# Nanobody swaps against a glutaredoxin domain-containing protein

Target, a glutaredoxin domain-containing protein: MEDKVVIYGRPGCPFTDKALAAYGERAKYINVQSDSEKLQEMLILSEGVRKVPVIVEGGNVTIGYGGT

Starting nanobody (numbered sequentially, as is the target): EVQLVESGGGLVQPGGSLRLSCAASGRTSNINSMAWYRQAPGKGRELVAGILKNGDPLYADSVKGRFTISRDNAKNTLYLQMNSLRPEDTAVYYCVALQRLPGDTNPGRLQYNEYWGQGTLVTVSS

Predicted complex (target, then binder):
């Protein structure tokens, strides 16, 4: 609760899985494949970029995980 | 800082229309996305509509075809035209703005200040 990390992702995405493992119990997972309103929330945060995961921590929005 | 002031709420019969406005003032440069959220009694806040920096609108499925979001960048004002209102649209409507921090141009890691208005009450009742 106090660790406000929200991870927008989709099932079967290895980068989503890596992000969830790295944040552990701090992470709240949101499946944007099954919830179109949550996908739209993700797109507002990412400025329209449809890449998962989108990781929201405080005022920081990170698009992607584990890349170069 | 950014101040957001909503207006346009009120009491309206089912099938009616209202137009909400949200005026942004203060240090309004780099406001990218803006959105309307609403909160009905006993429920959590939910997205109603958003508008991206590029002007593309996004809508919750429950309001598509009835509500129109728009933004006047010259006036720093966000609008929500609400048509065909239903009792389930009754809620406090909040304006939200995401302002990119000064100098932040990184496309893969975005830093925002998040601002919320005070809310404006919309009541749809027969």
């Amino acid at each position: 609760m106090e660790d406000k990390v929200v991870i927008y992702g989709r099932p079967g995405c290895p980068f989503t899985d890596k992000a969830l493992a790295a944040y552990g119990e701090r992470a709240k997972y949101i499946n944007v494949q099954s919830d179109s309103e949550k996908l739209q929330e993700m797109l507002i945060l990412s400025e329209g970029v449809r890449k998962v995961p989108v990781i929201v921590e405080g005022g920081n929005v990170t698009i992607g995980y584990g890349g170069t | 800082e950014v101040q957001l002031v909503e207006s346009g709420g009120g009491l309206v019969q089912p099938g009616g229309s209202l137009r909400l406005s949200c005026a942004a003032s203060g240090r309004t440069s780099n406001i990218n996305s803006m959105a309307w959220y609403r909160q009905a009694p006993g429920k959590g806040r939910e997205l109603v509509a958003g508008i991206l920096k590029n002007g593309d609108p996004l809508y919750a499925d429950s309001v598509k075809g009835r509500f129109t979001i728009s933004r006047d960048n010259a006036k720093n004002t966000l609008y929500l035209q609400m048509n065909s209102l239903r009792p389930e649209d009754t809620a406090v409507y909040y304006c939200v703005a995401l302002q990119r921090l000064p100098g932040d141009t990184n496309p893969g890691r975005l830093q925002y200040n998040e601002y919320w208005g005070q809310g404006t009450l919309v009541t749809v009742s027969s």

All structures and binding outcomes here were computed, not measured.

## Trial 1

With the binder swaps N32R, D104N, G108Y and L110F, predicted affinity was higher, and this design became the incumbent. In CDR1, R32 replaced a hydrogen bond to target E47 with a salt bridge. In CDR3, positions 108 and 110 kept their backbone hydrogen bonds to the target strand. Y108 added packing against target I63, while F110 shifted its packing from target E47 and I63 to V61. Position 104 made no lasting contact. Charge pairing and aromatic cover of the hydrophobic strand plausibly helped, though no swap was isolated.

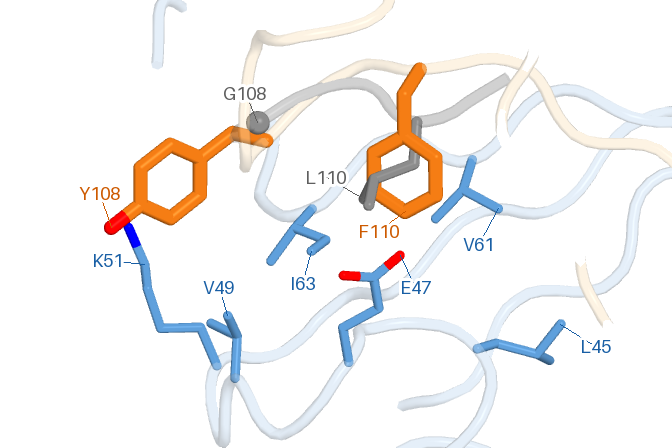
L110F and G108Y, with old side chains gray, new ones orange, and target residues, including E47, V61 and I63, blue. In every panel, a dashed line is a polar contact in that particular model; the text follows the consensus of the predictions, so the two can differ.

## Trial 2

The CDR3 swaps R100H, F110M and Q111N came out behind the incumbent in the prediction. Binder positions 100 and 32 both lost their salt bridges to target E47, and the shorter N111 lost the hydrogen bond to target N60. M110 still packed against the strand, so lost charge pairing seemed the likelier cost.

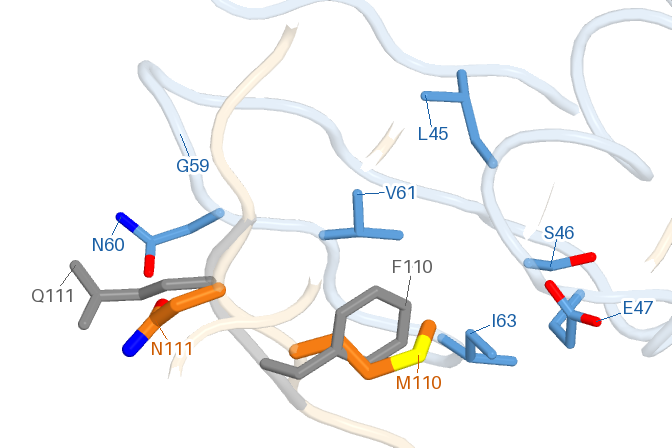
F110M and Q111N beside target S46, N60, V61 and I63.

## Trial 3

Combining R32G with G50A, L52F and L58K in CDR2 sent computed binding sharply down. Glycine gave up the salt bridge to target E47. K58 still met target Q40 but left the hydrophobic helix residues L43 and I44. New packing by binder A50 and F52 apparently could not compensate.

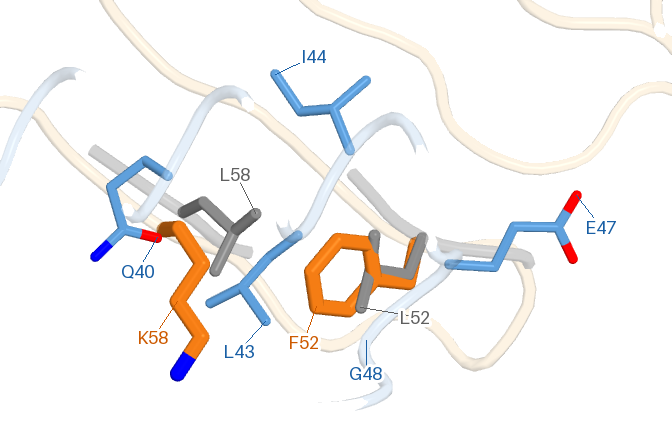
L52F and L58K with target Q40, L43, I44, E47 and G48.

## Trial 4

The design carrying L52N, F110R and Y112L was predicted to bind far worse. The original side chains had rested against target E47, V61 and L45, and two were replaced by polar ones. The variant could not be placed reliably on the target, leaving no new contacts to interpret.

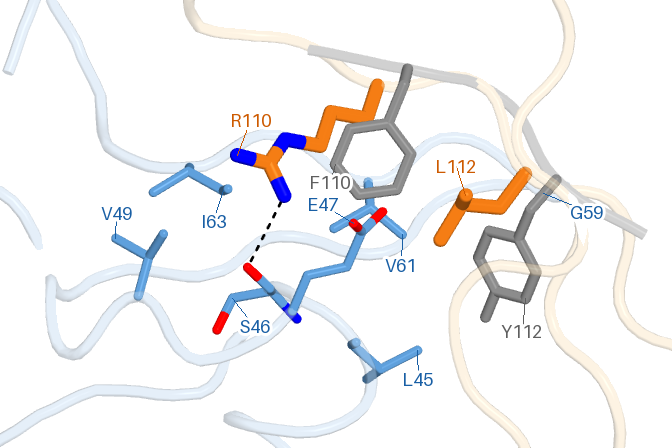
F110R and Y112L with target L45, E47, G59 and V61.

## Trial 5

L98I, F110S and Y112T, all in CDR3, were predicted to impair binding severely. Backbone hydrogen bonds to target V61 and G59 survived, but the small polar side chains lost the aromatics' packing, and I98 only grazed target I44 and L45. Backbone pairing alone appeared insufficient.

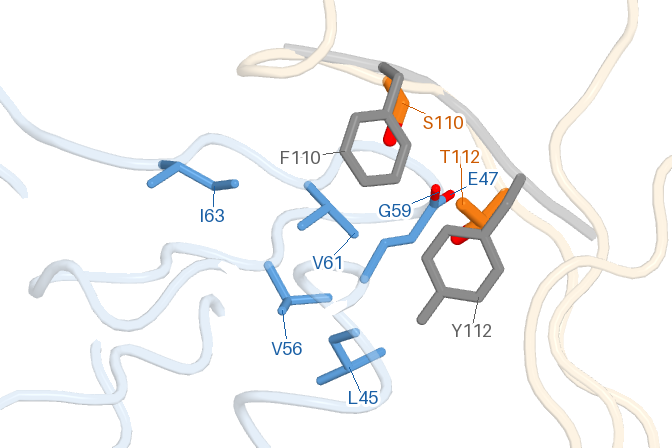
Y112T and F110S near target L45, G59 and V61.

## Trial 6

L58A, Y59L and Y112V left predicted affinity about level, and the incumbent stayed. A58 kept target Q40 and I44 but lost L43, while position 59 remained at the fringe. V112 retained only the backbone bond to target G59. The tyrosine's packing thus looked dispensable here, perhaps offset by binder L52 reaching target I44.

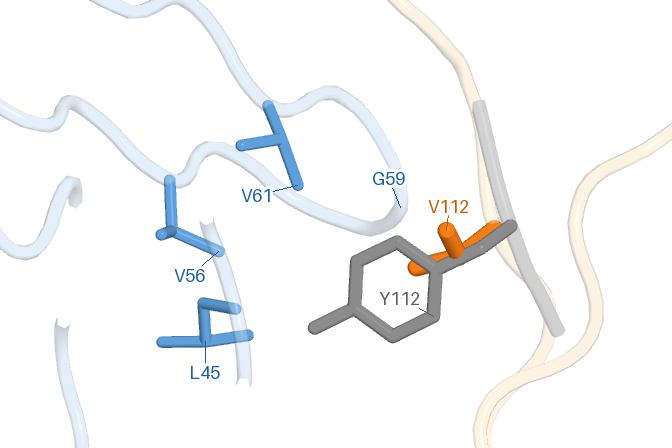
Y112V with target L45, V56, G59 and V61.

## Trial 7

After L52N, P107R and F110R, predicted affinity was much lower. Binder P107 had only brushed target I63, whereas L52 and F110 had packed against the target. No dependable binding geometry emerged. Trial 4 shared L52N and F110R, casting suspicion on that pair without separating them.

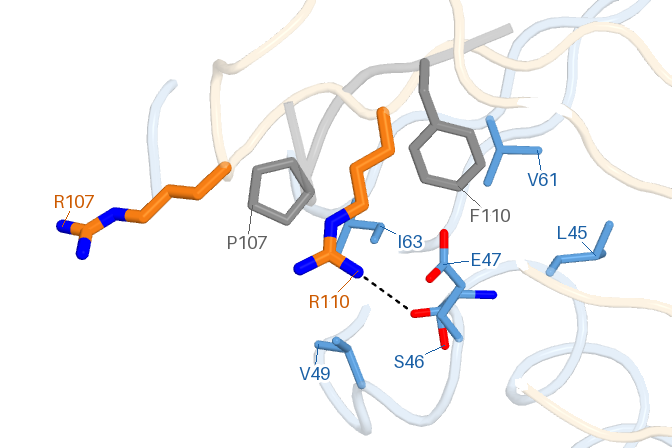
F110R and P107R with target E47, V61 and I63.

## Trial 8

With Y59R, L98F and R109Y, computed binding hardly moved, and the swaps were dropped. F98 covered target I44 and L45 as leucine had, and R59 stayed peripheral. Y109 gained packing against target T62, while binder Q111 lost its hydrogen bond to target N60, possibly an even trade.

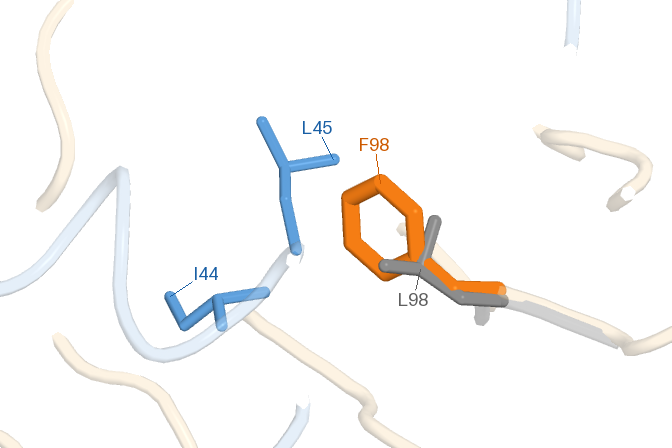
L98F beside target I44 and L45.

## Trial 9

K53R, Y108G and F110R came out far behind in the prediction. R110 formed a salt bridge with target E47 and a hydrogen bond to the target S46 backbone, but gave up packing against V61. G108 lost its packing against target I63, and position 53 remained uninvolved. The new polar contacts seemed a poor substitute for aromatic cover of the strand.

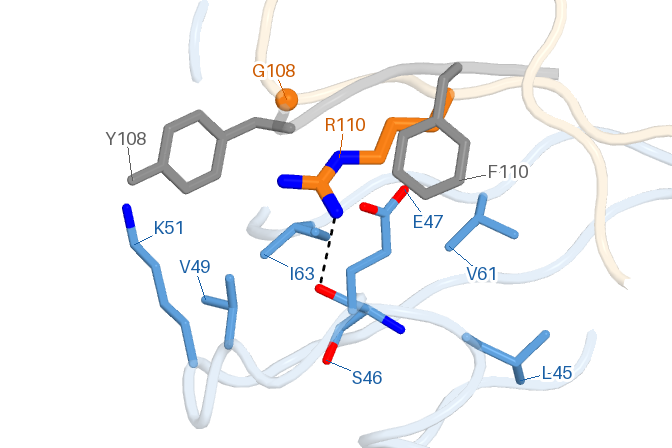
F110R and Y108G near target S46, E47, V61 and I63.

## Trial 10

R100K, P107Y and Y112V were predicted to impair binding. Despite its positive charge, K100 did not maintain the salt bridge to target E47. Y107 only skimmed target I63, and V112 shed the tyrosine's packing. Since trial 6 tolerated Y112V, losing arginine's longer reach was a plausible cause.

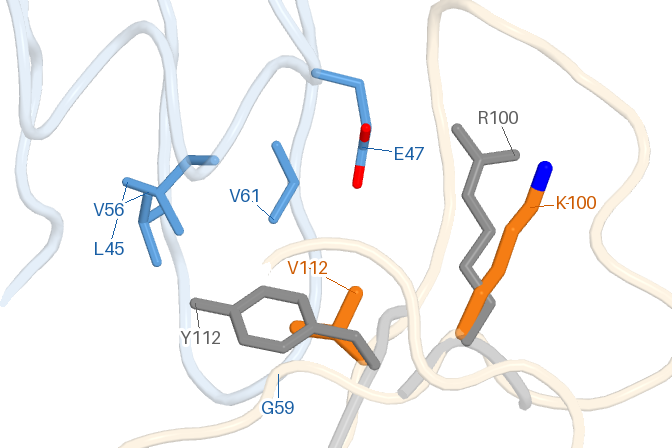
Y112V and R100K with target L45, E47, G59 and V61.

## Trial 11

With S33I, L52W and L98V, computed binding went down steeply. I33 could not make serine's hydrogen bond to the target I44 backbone, and the shorter V98 lost target I44 and L45. W52 spread across target L43, E47 and G48, but as with F52, broader contact did not rescue the design.

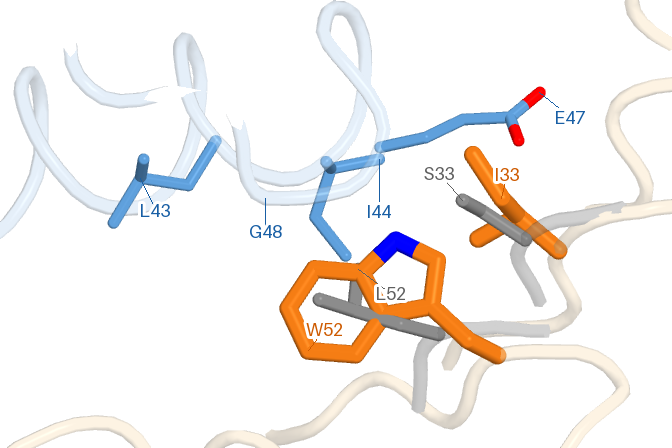
L52W and S33I beside target L43, I44, E47 and G48.

## Trial 12

R32S, S33N and Y108G gave a much lower predicted affinity. S32 offered target E47 a hydrogen bond in place of a salt bridge. N33 and G108 kept their hydrogen bonds but stopped packing against target I44 and I63, respectively. Lost packing and lost charge may both have mattered.

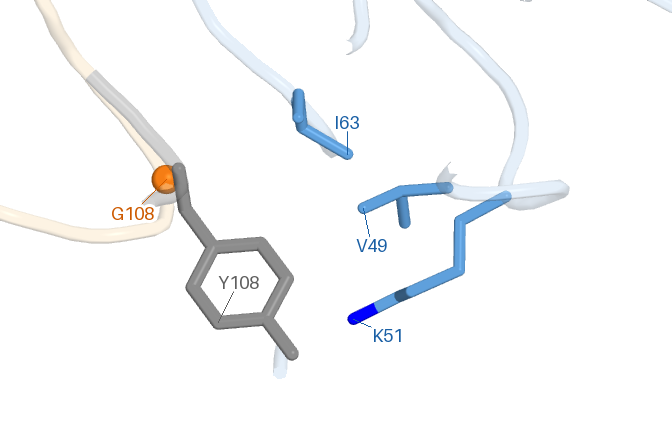
Y108G with target V49, K51 and I63.

## Trial 13

R32K, L52I, R109Y and Y112V came out roughly even in the prediction, so the incumbent stood. K32 lay against target E47 without a salt bridge, and V112 again kept only its backbone bond. Added packing, by I52 against target I44 and Y109 against target T62, may have balanced those losses.

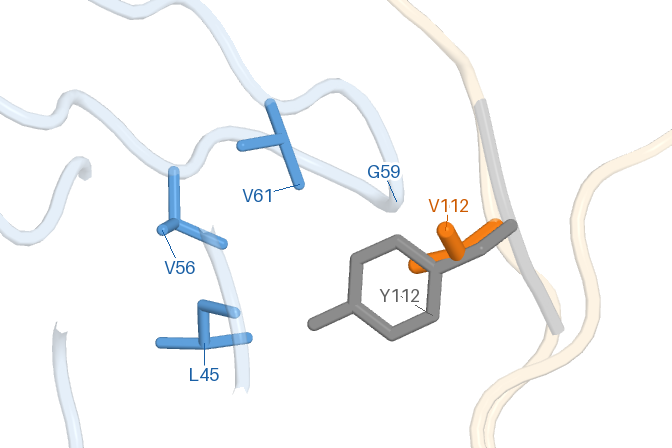
Y112V near target L45, V56, G59 and V61.

## Trial 14

The design carrying S33P, L58H and Q111R was predicted to bind better and became the incumbent. H58 preserved leucine's packing along the helix and added a hydrogen bond to target Q40, a polar ring suiting this mixed surface. P33 lost serine's hydrogen bond but packed against target I44 and E47. R111 bonded to the target G58 backbone instead of N60.

Elsewhere, binder Y37 gained a hydrogen bond to target E41, binder Y112 gained bonds to target E47 and the L45 backbone, and binder L98 lost its packing. The gain could not be assigned to one swap.

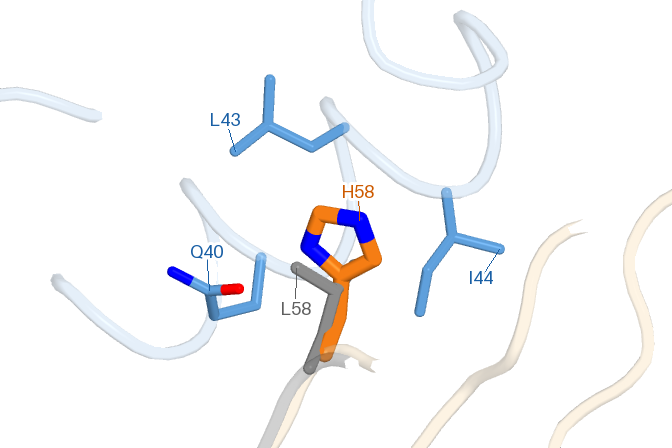
L58H beside target Q40, L43 and I44.

## Trial 15

After D56E, Y59L and E114D, predicted affinity was essentially unchanged, and the incumbent was kept. E56 just reached target G48, L59 grazed target Q40 as tyrosine had, and position 114 stayed out of contact, consistent with little effect.

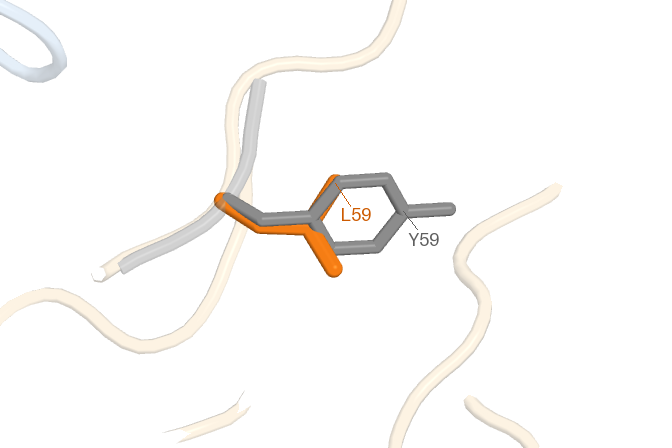
Y59L, with no target residue close enough to draw.

## Trial 16

N54D, Y59L and L101P were predicted to improve binding and were carried into the incumbent. Positions 54 and 101 had no stable target contact before or after, and position 59 remained marginal. Binder L52 gained packing against target I44, while binder R111 lost packing against target N60. These contacts did not explain the gain.

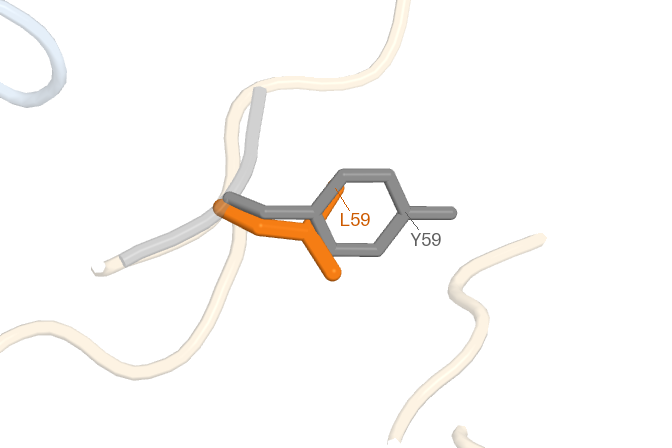
Y59L, with no target residue within drawing distance.

## Trial 17

R32L, P33V, L52I and L59R put the design far behind the incumbent in the prediction. L32 still touched target E47 but could not pair with its charge. V33 lost target E47, I52 lost target I44, and R59 stayed peripheral. Binder Y112 also lost its bond to the target L45 backbone. I52 and R59 had been tolerated earlier, pointing tentatively to the CDR1 swaps.

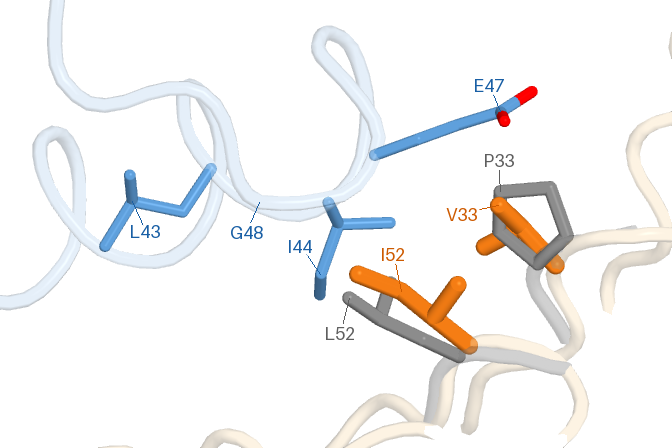
L52I and P33V with target L43, I44, E47 and G48.

## The resulting design

The best design combined the swaps of trials 1, 14 and 16 and was predicted to bind far better than the start, with a confidently modelled interface.

Its sequence: EVQLVESGGGLVQPGGSLRLSCAASGRTSNIRPMAWYRQAPGKGRELVAGILKDGDPHLADSVKGRFTISRDNAKNTLYLQMNSLRPEDTAVYYCVALQRPPGNTNPYRFRYNEYWGQGTLVTVSS

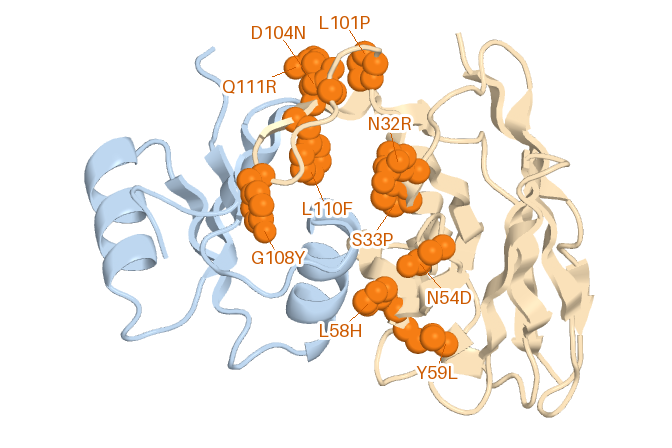
The whole final complex, with the target pale blue, the binder pale orange and side chains that differ from the start as orange spheres.

## What this target wants from a binder

Along the target strand, the predictions favored CDR3 backbone pairing covered by aromatic side chains, with binder Y108 over target I63 and F110 over target V61. Binder Y112 extended the pairing to target G59, though valine could be tolerated there. Around target E47, they favored positive charge from binder R32 and R100, with lysine tolerated at 32 in one combination.

Against the target helix, they favored hydrophobic packing around I44 from binder P33, L52 and framework L47. Hydrogen bonds bordered this patch, from binder H58, Y37 and D61 to target Q40, E41 and S36, respectively.

The predictions disfavored designs with an uncharged residue at binder position 32, histidine or lysine at 100, glycine at 108, arginine or serine at 110, or asparagine or a bulky aromatic at 52. Because swaps always came in groups, each of these preferences is an inference.